# Nanobody design against a DUF1652 domain-containing protein

The target is a DUF1652 domain-containing protein from Pseudomonadaceae.

Target sequence: MKRSEHLTVTDIETVLNNSMRSVRSKCRVEADRTLTVQLNYQDEDFTVVGISRDQYRDVQSLRQLGRHLLEEIEATIIMSAMRNNTSLRAKAQAH

Starting nanobody, numbered sequentially rather than by an antibody scheme: DVQLQASGGGSVQAGGSLRLSCVASQNISSLSSMGWYRQVPGSQRERVALISNGIRFYAGSVEGRFTISRDNAKNSIYLQMNNLKPEDSAVYYCRARDSGTYWGQGTQVTVSS

Backbone model:
Amino acid sequence: MKRSEHLTVTDIETVLNNSMRSVRSKCRVEADRTLTVQLNYQDEDFTVVGISRDQYRDVQSLRQLGRHLLEEIEATIIMSAMRNNTSLRAKAQAH
Amino acid sequence: DVQLQASGGGSVQAGGSLRLSCVASQNISSLSSMGWYRQVPGSQRERVALISNGIRFYAGSVEGRFTISRDNAKNSIYLQMNNLKPEDSAVYYCRARDSGTYWGQGTQVTVSS
Repeated sequence: MKRSEHLTVTDIETVLNNSMRSVRSKCRVEADRTLTVQLNYQDEDFTVVGISRDQYRDVQSLRQLGRHLLEEIEATIIMSAMRNNTSLRAKAQAH
Repeated sequence: DVQLQASGGGSVQAGGSLRLSCVASQNISSLSSMGWYRQVPGSQRERVALISNGIRFYAGSVEGRFTISRDNAKNSIYLQMNNLKPEDSAVYYCRARDSGTYWGQGTQVTVSS
């Protein structure tokens, strides 16, 4: 008997939380079988929708998903931090 | 460089709706992500919604009320904003990202109670 590869919502949450250590996640599977993930990162909340079954079908796919989500979240935050550090850039460029 | 032109801002009563549009000067299929940010004076720009590889991200404060969409044929993304609240008042910016980051000019949204 093959062990089922159908991950429960709790299994998905566990893998994502381990893959995105700075992020807490809660998940639900929608009626159209897409995954919805609610993320909390540094006190900011995000809702991610439209994740296809192929992206959450197994642990390997979930780890790739976690890296992709974290890259998008961090890319946005890094840009905001860069703009907030304009005074530091000015000091570095000063003669 | 990608040029972005945002439109659709305006004034509306609380509970109303607006639809923002952002047109890119280049084929948006080559961009890694596109999205909407907003800023009130004295605050940092905050993420509102973005699309990356078909996956849509929403700030928790707008989830269920705002919908981002993409039309590759028109090189455009849209933000449908429903059940608007005074807290949604801000300048809204379109953003595109590939190896670099590109911003459009802002469009003002004002929601009165």

All structures and binding outcomes here come from computer models, and none has been measured.

## CDR2 and the target's strand

What does the substitution Y58D do in the binder's CDR2?

The predicted effect is strongly negative, so the starting design remains the incumbent, the best so far. Binder Y58 lies against target V49 and forms a backbone hydrogen bond with target T47. With aspartate there, the model cannot place the binder reliably. A short, charged side chain is probably a poor cover for a hydrophobic valine.

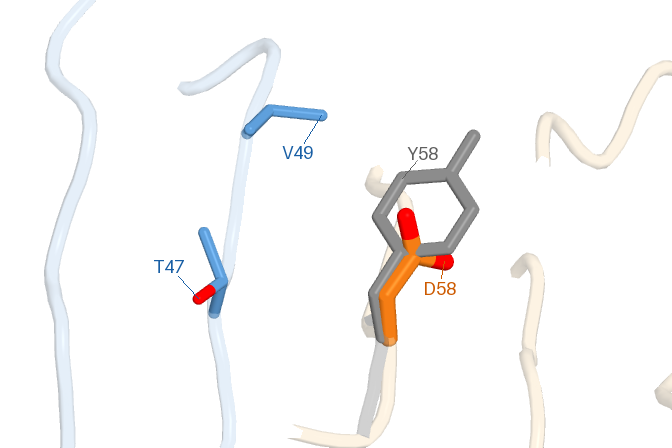
Y58D laid onto the earlier design's pose near target T47 and V49, with the old side chain gray, the new one orange and target residues blue. Only one of the repeated predictions is pictured each time, with dashes for its possible hydrogen bonds; a bond that most other predictions lack is treated as absent in the text.

How does R56Q fare, also in CDR2?

The predicted effect is neutral, and the incumbent stays. Like the arginine, glutamine rests against target V49 and pairs with it backbone to backbone. That bond needs no particular side chain, and the positive charge appears dispensable.

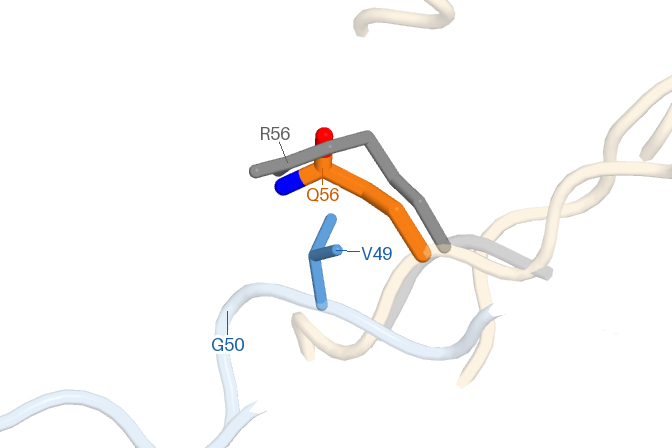
R56Q beside target V49 and G50.

What happens when Y58F is combined with neighboring A59E?

This design underperforms in silico and is set aside. Binder F58 keeps the tyrosine's contacts with target T47 and V49. Binder A59 only grazes target D45, and E59 grazes both D45 and F46. Placing a glutamate near an aspartate may be unfavorable, but that cannot be separated from the loss of the tyrosine hydroxyl.

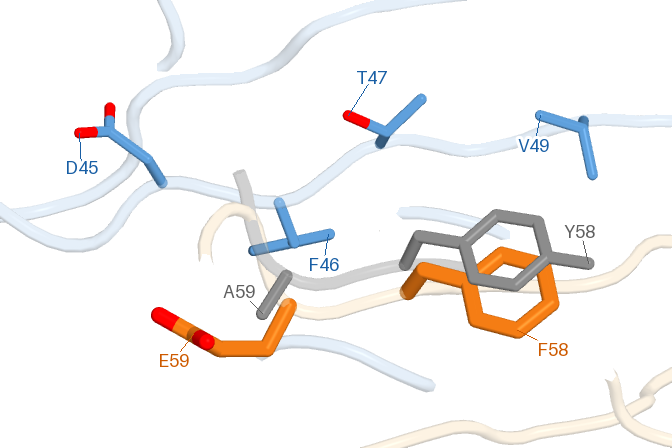
Y58F and A59E with target D45, F46, T47 and V49.

## Where the CDRs meet the strand and helix

What comes of pairing R56K with R97Y in CDR3?

The predicted effect is negative, and neither substitution is kept. Binder K56 preserves the contacts with target V49, but Y97 gives up the arginine's salt bridge to target E72 and finds no stable partner. That loss is the likelier cause, although new salt bridges form from binder R47 to target E44 and from binder E63 to target R28.

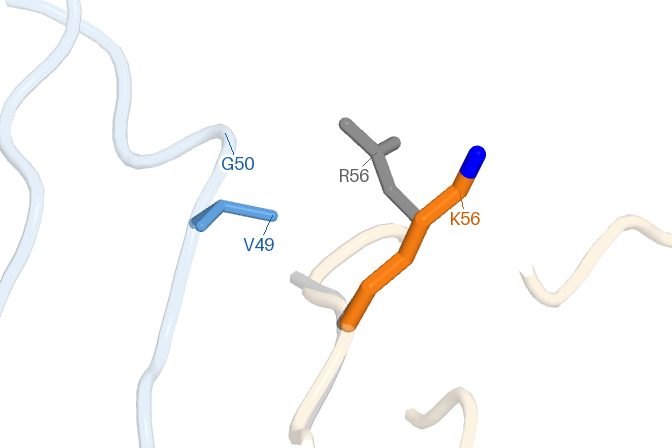
R56K beside target V49 and G50.

How does the binder respond to S52R and Y58D together in CDR2?

It underperforms the incumbent by a wide margin in silico. Binder S52 had hydrogen-bonded to H68 and E72 on the target's helix, while Y58 covered target V49. The new design has no dependable placement. Y58D did the same alone, so little can be learned about the arginine.

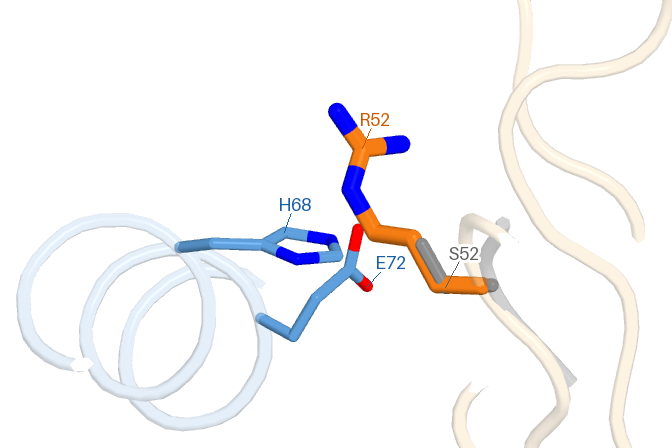
S52R laid onto the earlier design's pose near target H68 and E72.

What about R56M together with R95W in CDR3?

The design outperforms the start in silico and becomes the incumbent. Binder M56 keeps the backbone bond and side-chain contact with target V49. Where R95 only brushed target T76 and M79, W95 settles against M79. Binder Y37 also reaches M79, and binder S33 gains a hydrogen bond to target E72. A broad aromatic ring plausibly suits methionine better than a charged group does, though neither substitution is tested alone.

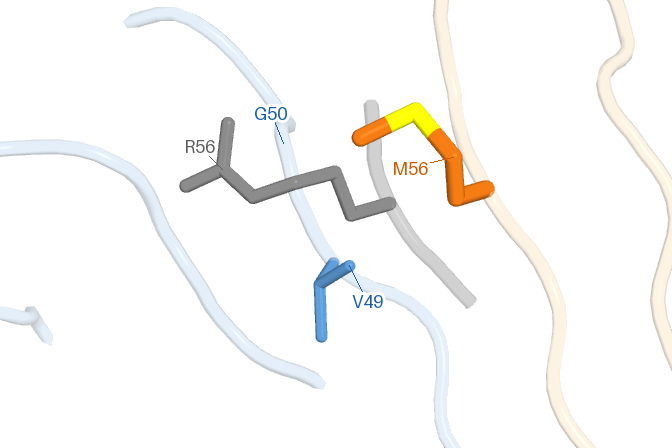
R56M beside target V49 and G50.

Does F57Y in CDR2 make a difference?

Its predicted effect is positive, and it joins R56M and R95W in the incumbent. Both rings sit against target V48, L69 and E72, spanning strand and helix. Elsewhere, binder R45 gains contact with target N84, while binder N53 leaves target H68. The added hydroxyl may suit a partly polar site, but the contacts do not clearly explain the gain.

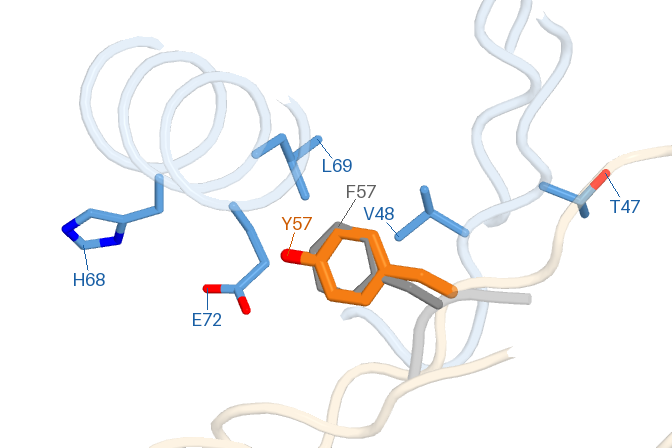
F57Y among target T47, V48, H68, L69 and E72.

What follows from I55A and M56E, side by side in CDR2?

The pair underperforms in silico and is dropped. Binder I55 nestles against target I51, whereas alanine only skims target V48 through I51. Binder E56 keeps the methionine's contacts with target V49. Lost hydrophobic packing is a reasonable explanation, although the new negative charge may contribute.

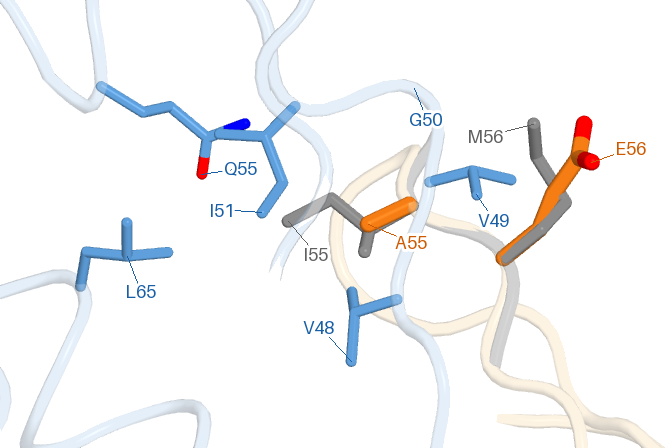
I55A and M56E with target V48, V49, G50, I51, Q55 and L65.

What does R97Y do on its own?

Here the predicted effect is strongly negative, so R97 stays. Tyrosine again holds no lasting contact in place of the salt bridge to target E72. Binder R45 also loses target N84, and binder R47 loses a salt bridge to target E44. The single substitution suggests that pairing a positive charge with E72 is an important part of the interface.

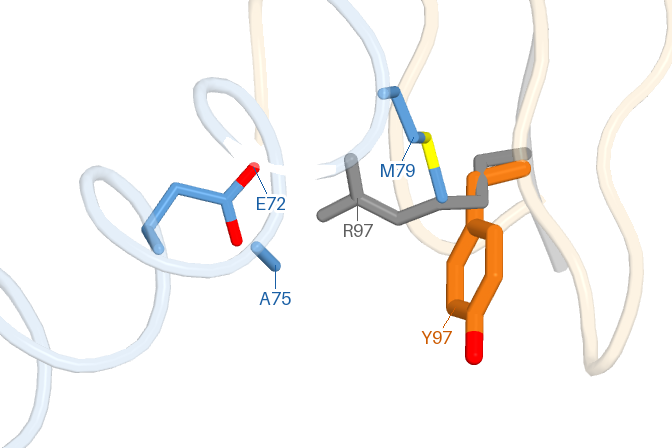
R97Y near target E72, A75 and M79.

How do the CDR2 substitutions S52T and Y57H perform?

They underperform badly in silico, leaving the incumbent unchanged. Binder S52 now rests against target E72, and threonine adds a hydrogen bond to that contact. Binder H57 keeps target V48 and E72 but loses L69. Binder L50 gains contact with target T76, while the bridge from binder R47 to target E44 disappears. The smaller, more polar histidine may fill the tyrosine's site poorly, though threonine could share the blame.

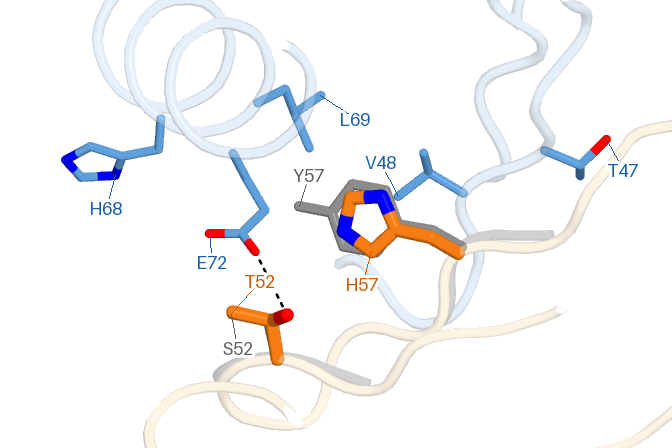
Y57H and S52T with target T47, V48, H68, L69 and E72.

What is the result of S33K in CDR1 with G54L in CDR2?

The predicted effect is sharply negative, and both are discarded. Binder S33 had hydrogen-bonded to target E72, and binder G54 lay lightly against target V49 and G50. No trustworthy arrangement emerges for the variant. Either larger side chain could crowd the interface, or the loop may need glycine's flexibility.

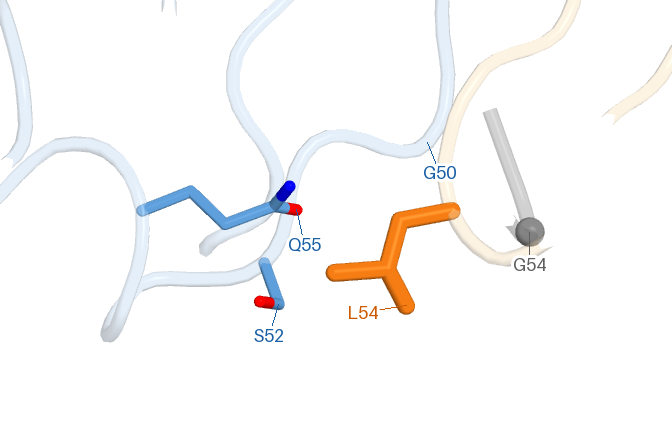
G54L laid onto the earlier design's pose near target G50, S52 and Q55.

Where do L50E and Y58W, both in CDR2, leave the design?

It underperforms severely in silico and is not carried forward. Binder L50 had touched target E72, and Y58 lay along target T47 and V49, but the model now finds no convincing fit. A glutamate beside E72 could be repelled, and tryptophan could be too bulky for the strand. Their effects cannot be told apart.

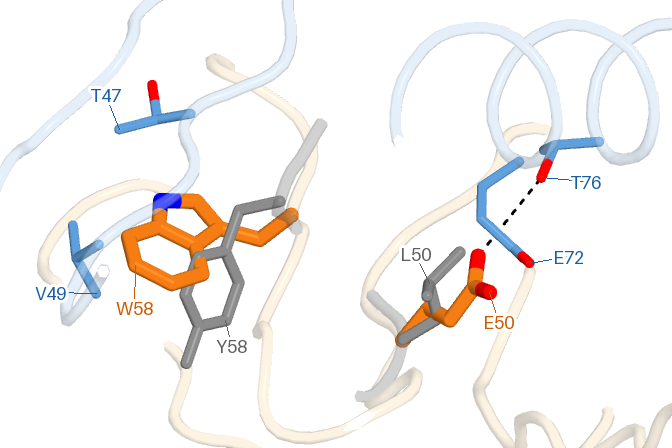
Y58W and L50E with target T47, V49, E72 and T76.

## CDR2 between the target's I51 and E72

What happens with leucine at two positions, I55L and Y57L?

The predicted effect is negative, so the incumbent holds. Binder L55 still meets target I51. Binder L57 keeps target V48 and picks up F46, but lets go of L69 and E72. This retreat from the helix seems the more likely cause.

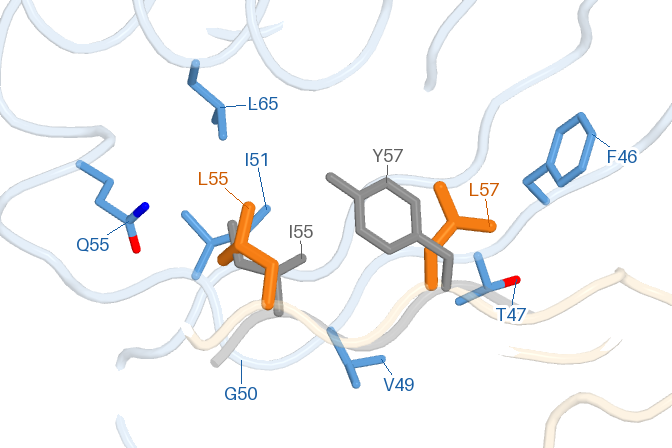
I55L and Y57L with target F46, T47, V49, G50, I51, Q55 and L65.

How does the combination of L50S and S52N compare?

It outperforms the incumbent in silico and takes its place. Binder L50 and S52 had simply rested against target E72. Now S50 and N52 each hydrogen-bond to it, with N52 also keeping close contact. Binder Y57 gains target I73, while binder R45 loses target N84. Neutral hydrogen-bond donors plausibly suit the carboxylate better than a leucine does, but the credit belongs to the pair.

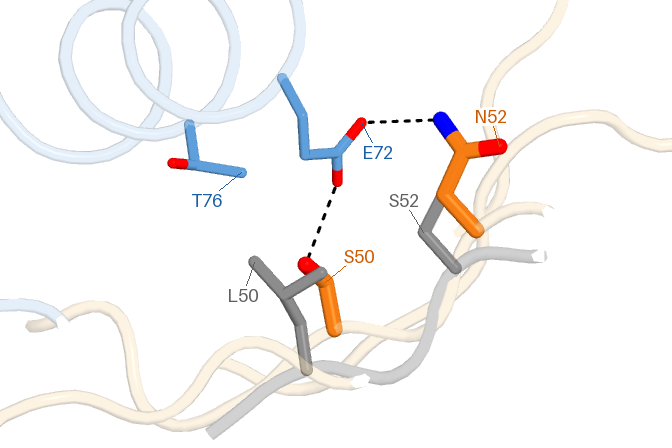
L50S and S52N with target E72 and T76.

What do N52K and M56T change?

In silico the design performs about level with the incumbent, which is retained. Binder K52 touches target E72 without the asparagine's hydrogen bond, and binder S50 loses its bond to E72 too. Binder T56 keeps the backbone pairing with target V49 and trades packing for another hydrogen bond to that backbone. Gains and losses may cancel, or neither substitution may matter much.

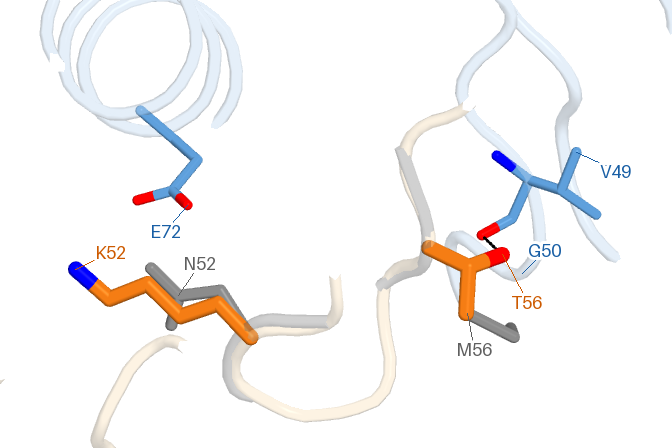
M56T and N52K with target V49, G50 and E72.

How does I55A fare alongside M56I?

The predicted effect is large and negative, and neither is adopted. The incumbent's I55 and M56 lie against target I51 and V49 respectively, while the variant cannot be positioned with confidence. Both designs containing I55A fall behind, which suggests that position 55 needs hydrophobic bulk. However, each also changes position 56, so the alanine is never isolated.

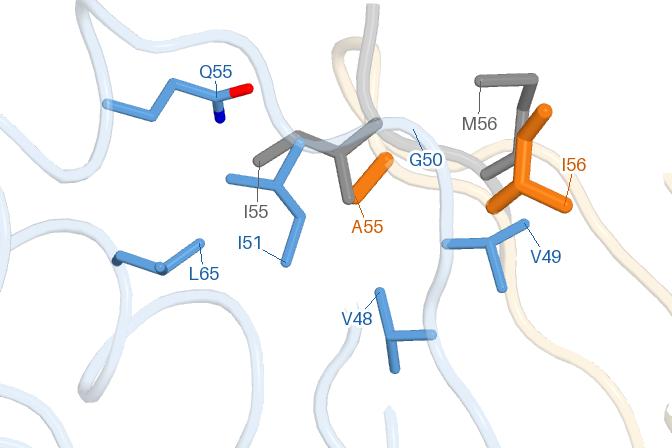
M56I and I55A with target V48, V49, G50, I51, Q55 and L65.

What does Y57L do by itself?

It underperforms heavily in silico, so the tyrosine stays. Binder Y57 touches target V48, L69, E72 and I73. Leucine keeps V48 and I73 and adds F46, but again loses L69 and E72. Binder R47 also loses its hydrogen bond to the backbone of target D45. Hydrophobicity alone seems insufficient without the ring's reach.

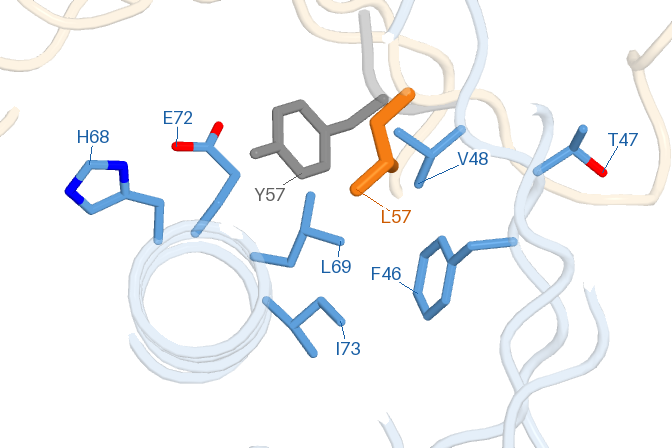
Y57L among target F46, T47, V48, H68, L69, E72 and I73.

And what of Y57I?

The predicted effect is negative, and the incumbent stands. Binder I57 touches target F46, V48 and E72 but loses L69 and I73. The binder shifts, and the hydrogen bonds from its R47 to the target's D45 backbone and from its S50 to target E72 are lost. Histidine, leucine and isoleucine all miss L69, which phenylalanine and tyrosine reach, so a large ring probably fits this site best.

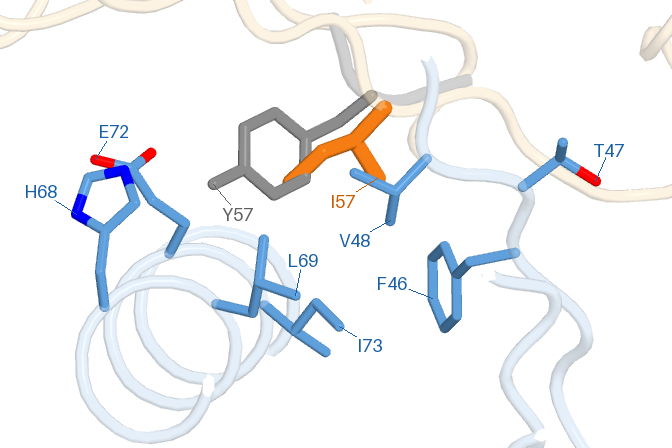
Y57I among target F46, T47, V48, H68, L69, E72 and I73.

## What the predictions favor

The best design carries L50S, S52N, R56M, F57Y and R95W. It far outperforms the start in silico, and its interface is modelled with confidence.

Final sequence: DVQLQASGGGSVQAGGSLRLSCVASQNISSLSSMGWYRQVPGSQRERVASINNGIMYYAGSVEGRFTISRDNAKNSIYLQMNNLKPEDSAVYYCWARDSGTYWGQGTQVTVSS

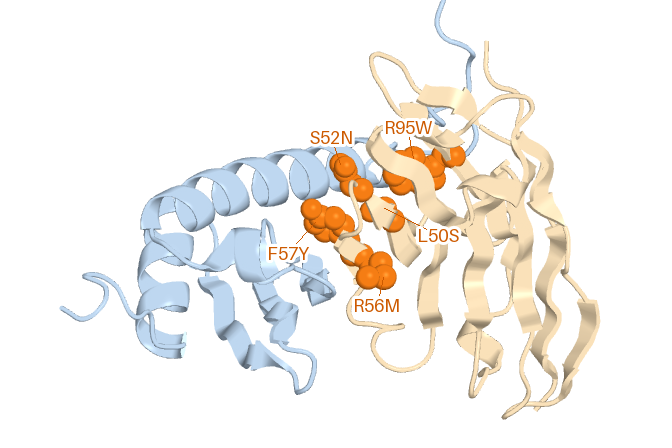
The whole final complex, with the target pale blue, the binder pale orange and side chains that differ from the start as orange spheres.

Along the target's strand, the predictions favor backbone pairing from binder positions 56, 58 and 60 to target V49, T47 and D45. Position 56 tolerates varied side chains, while position 58 does best with tyrosine covering V49. A sizable hydrophobic residue at binder 55 appears to suit target I51, and framework R47 supplies a salt bridge to target E44.

On the helix, the models favor surrounding target E72 with binder R97 and the neutral donors S33, S50 and N52. They prefer tyrosine at binder 57, spanning target V48, L69, E72 and I73. Binder W95, introduced together with M56, covers target T76 and M79, with framework W103 also against M79.

The clearest things to avoid, each predicted to be harmful alone, are aspartate at binder 58, tyrosine in place of R97, and leucine or isoleucine at 57. Alanine at 55, glutamate at 50 or 59, and larger residues at 33 or 54 appear only in combinations that underperform in silico, so the case against them is less certain.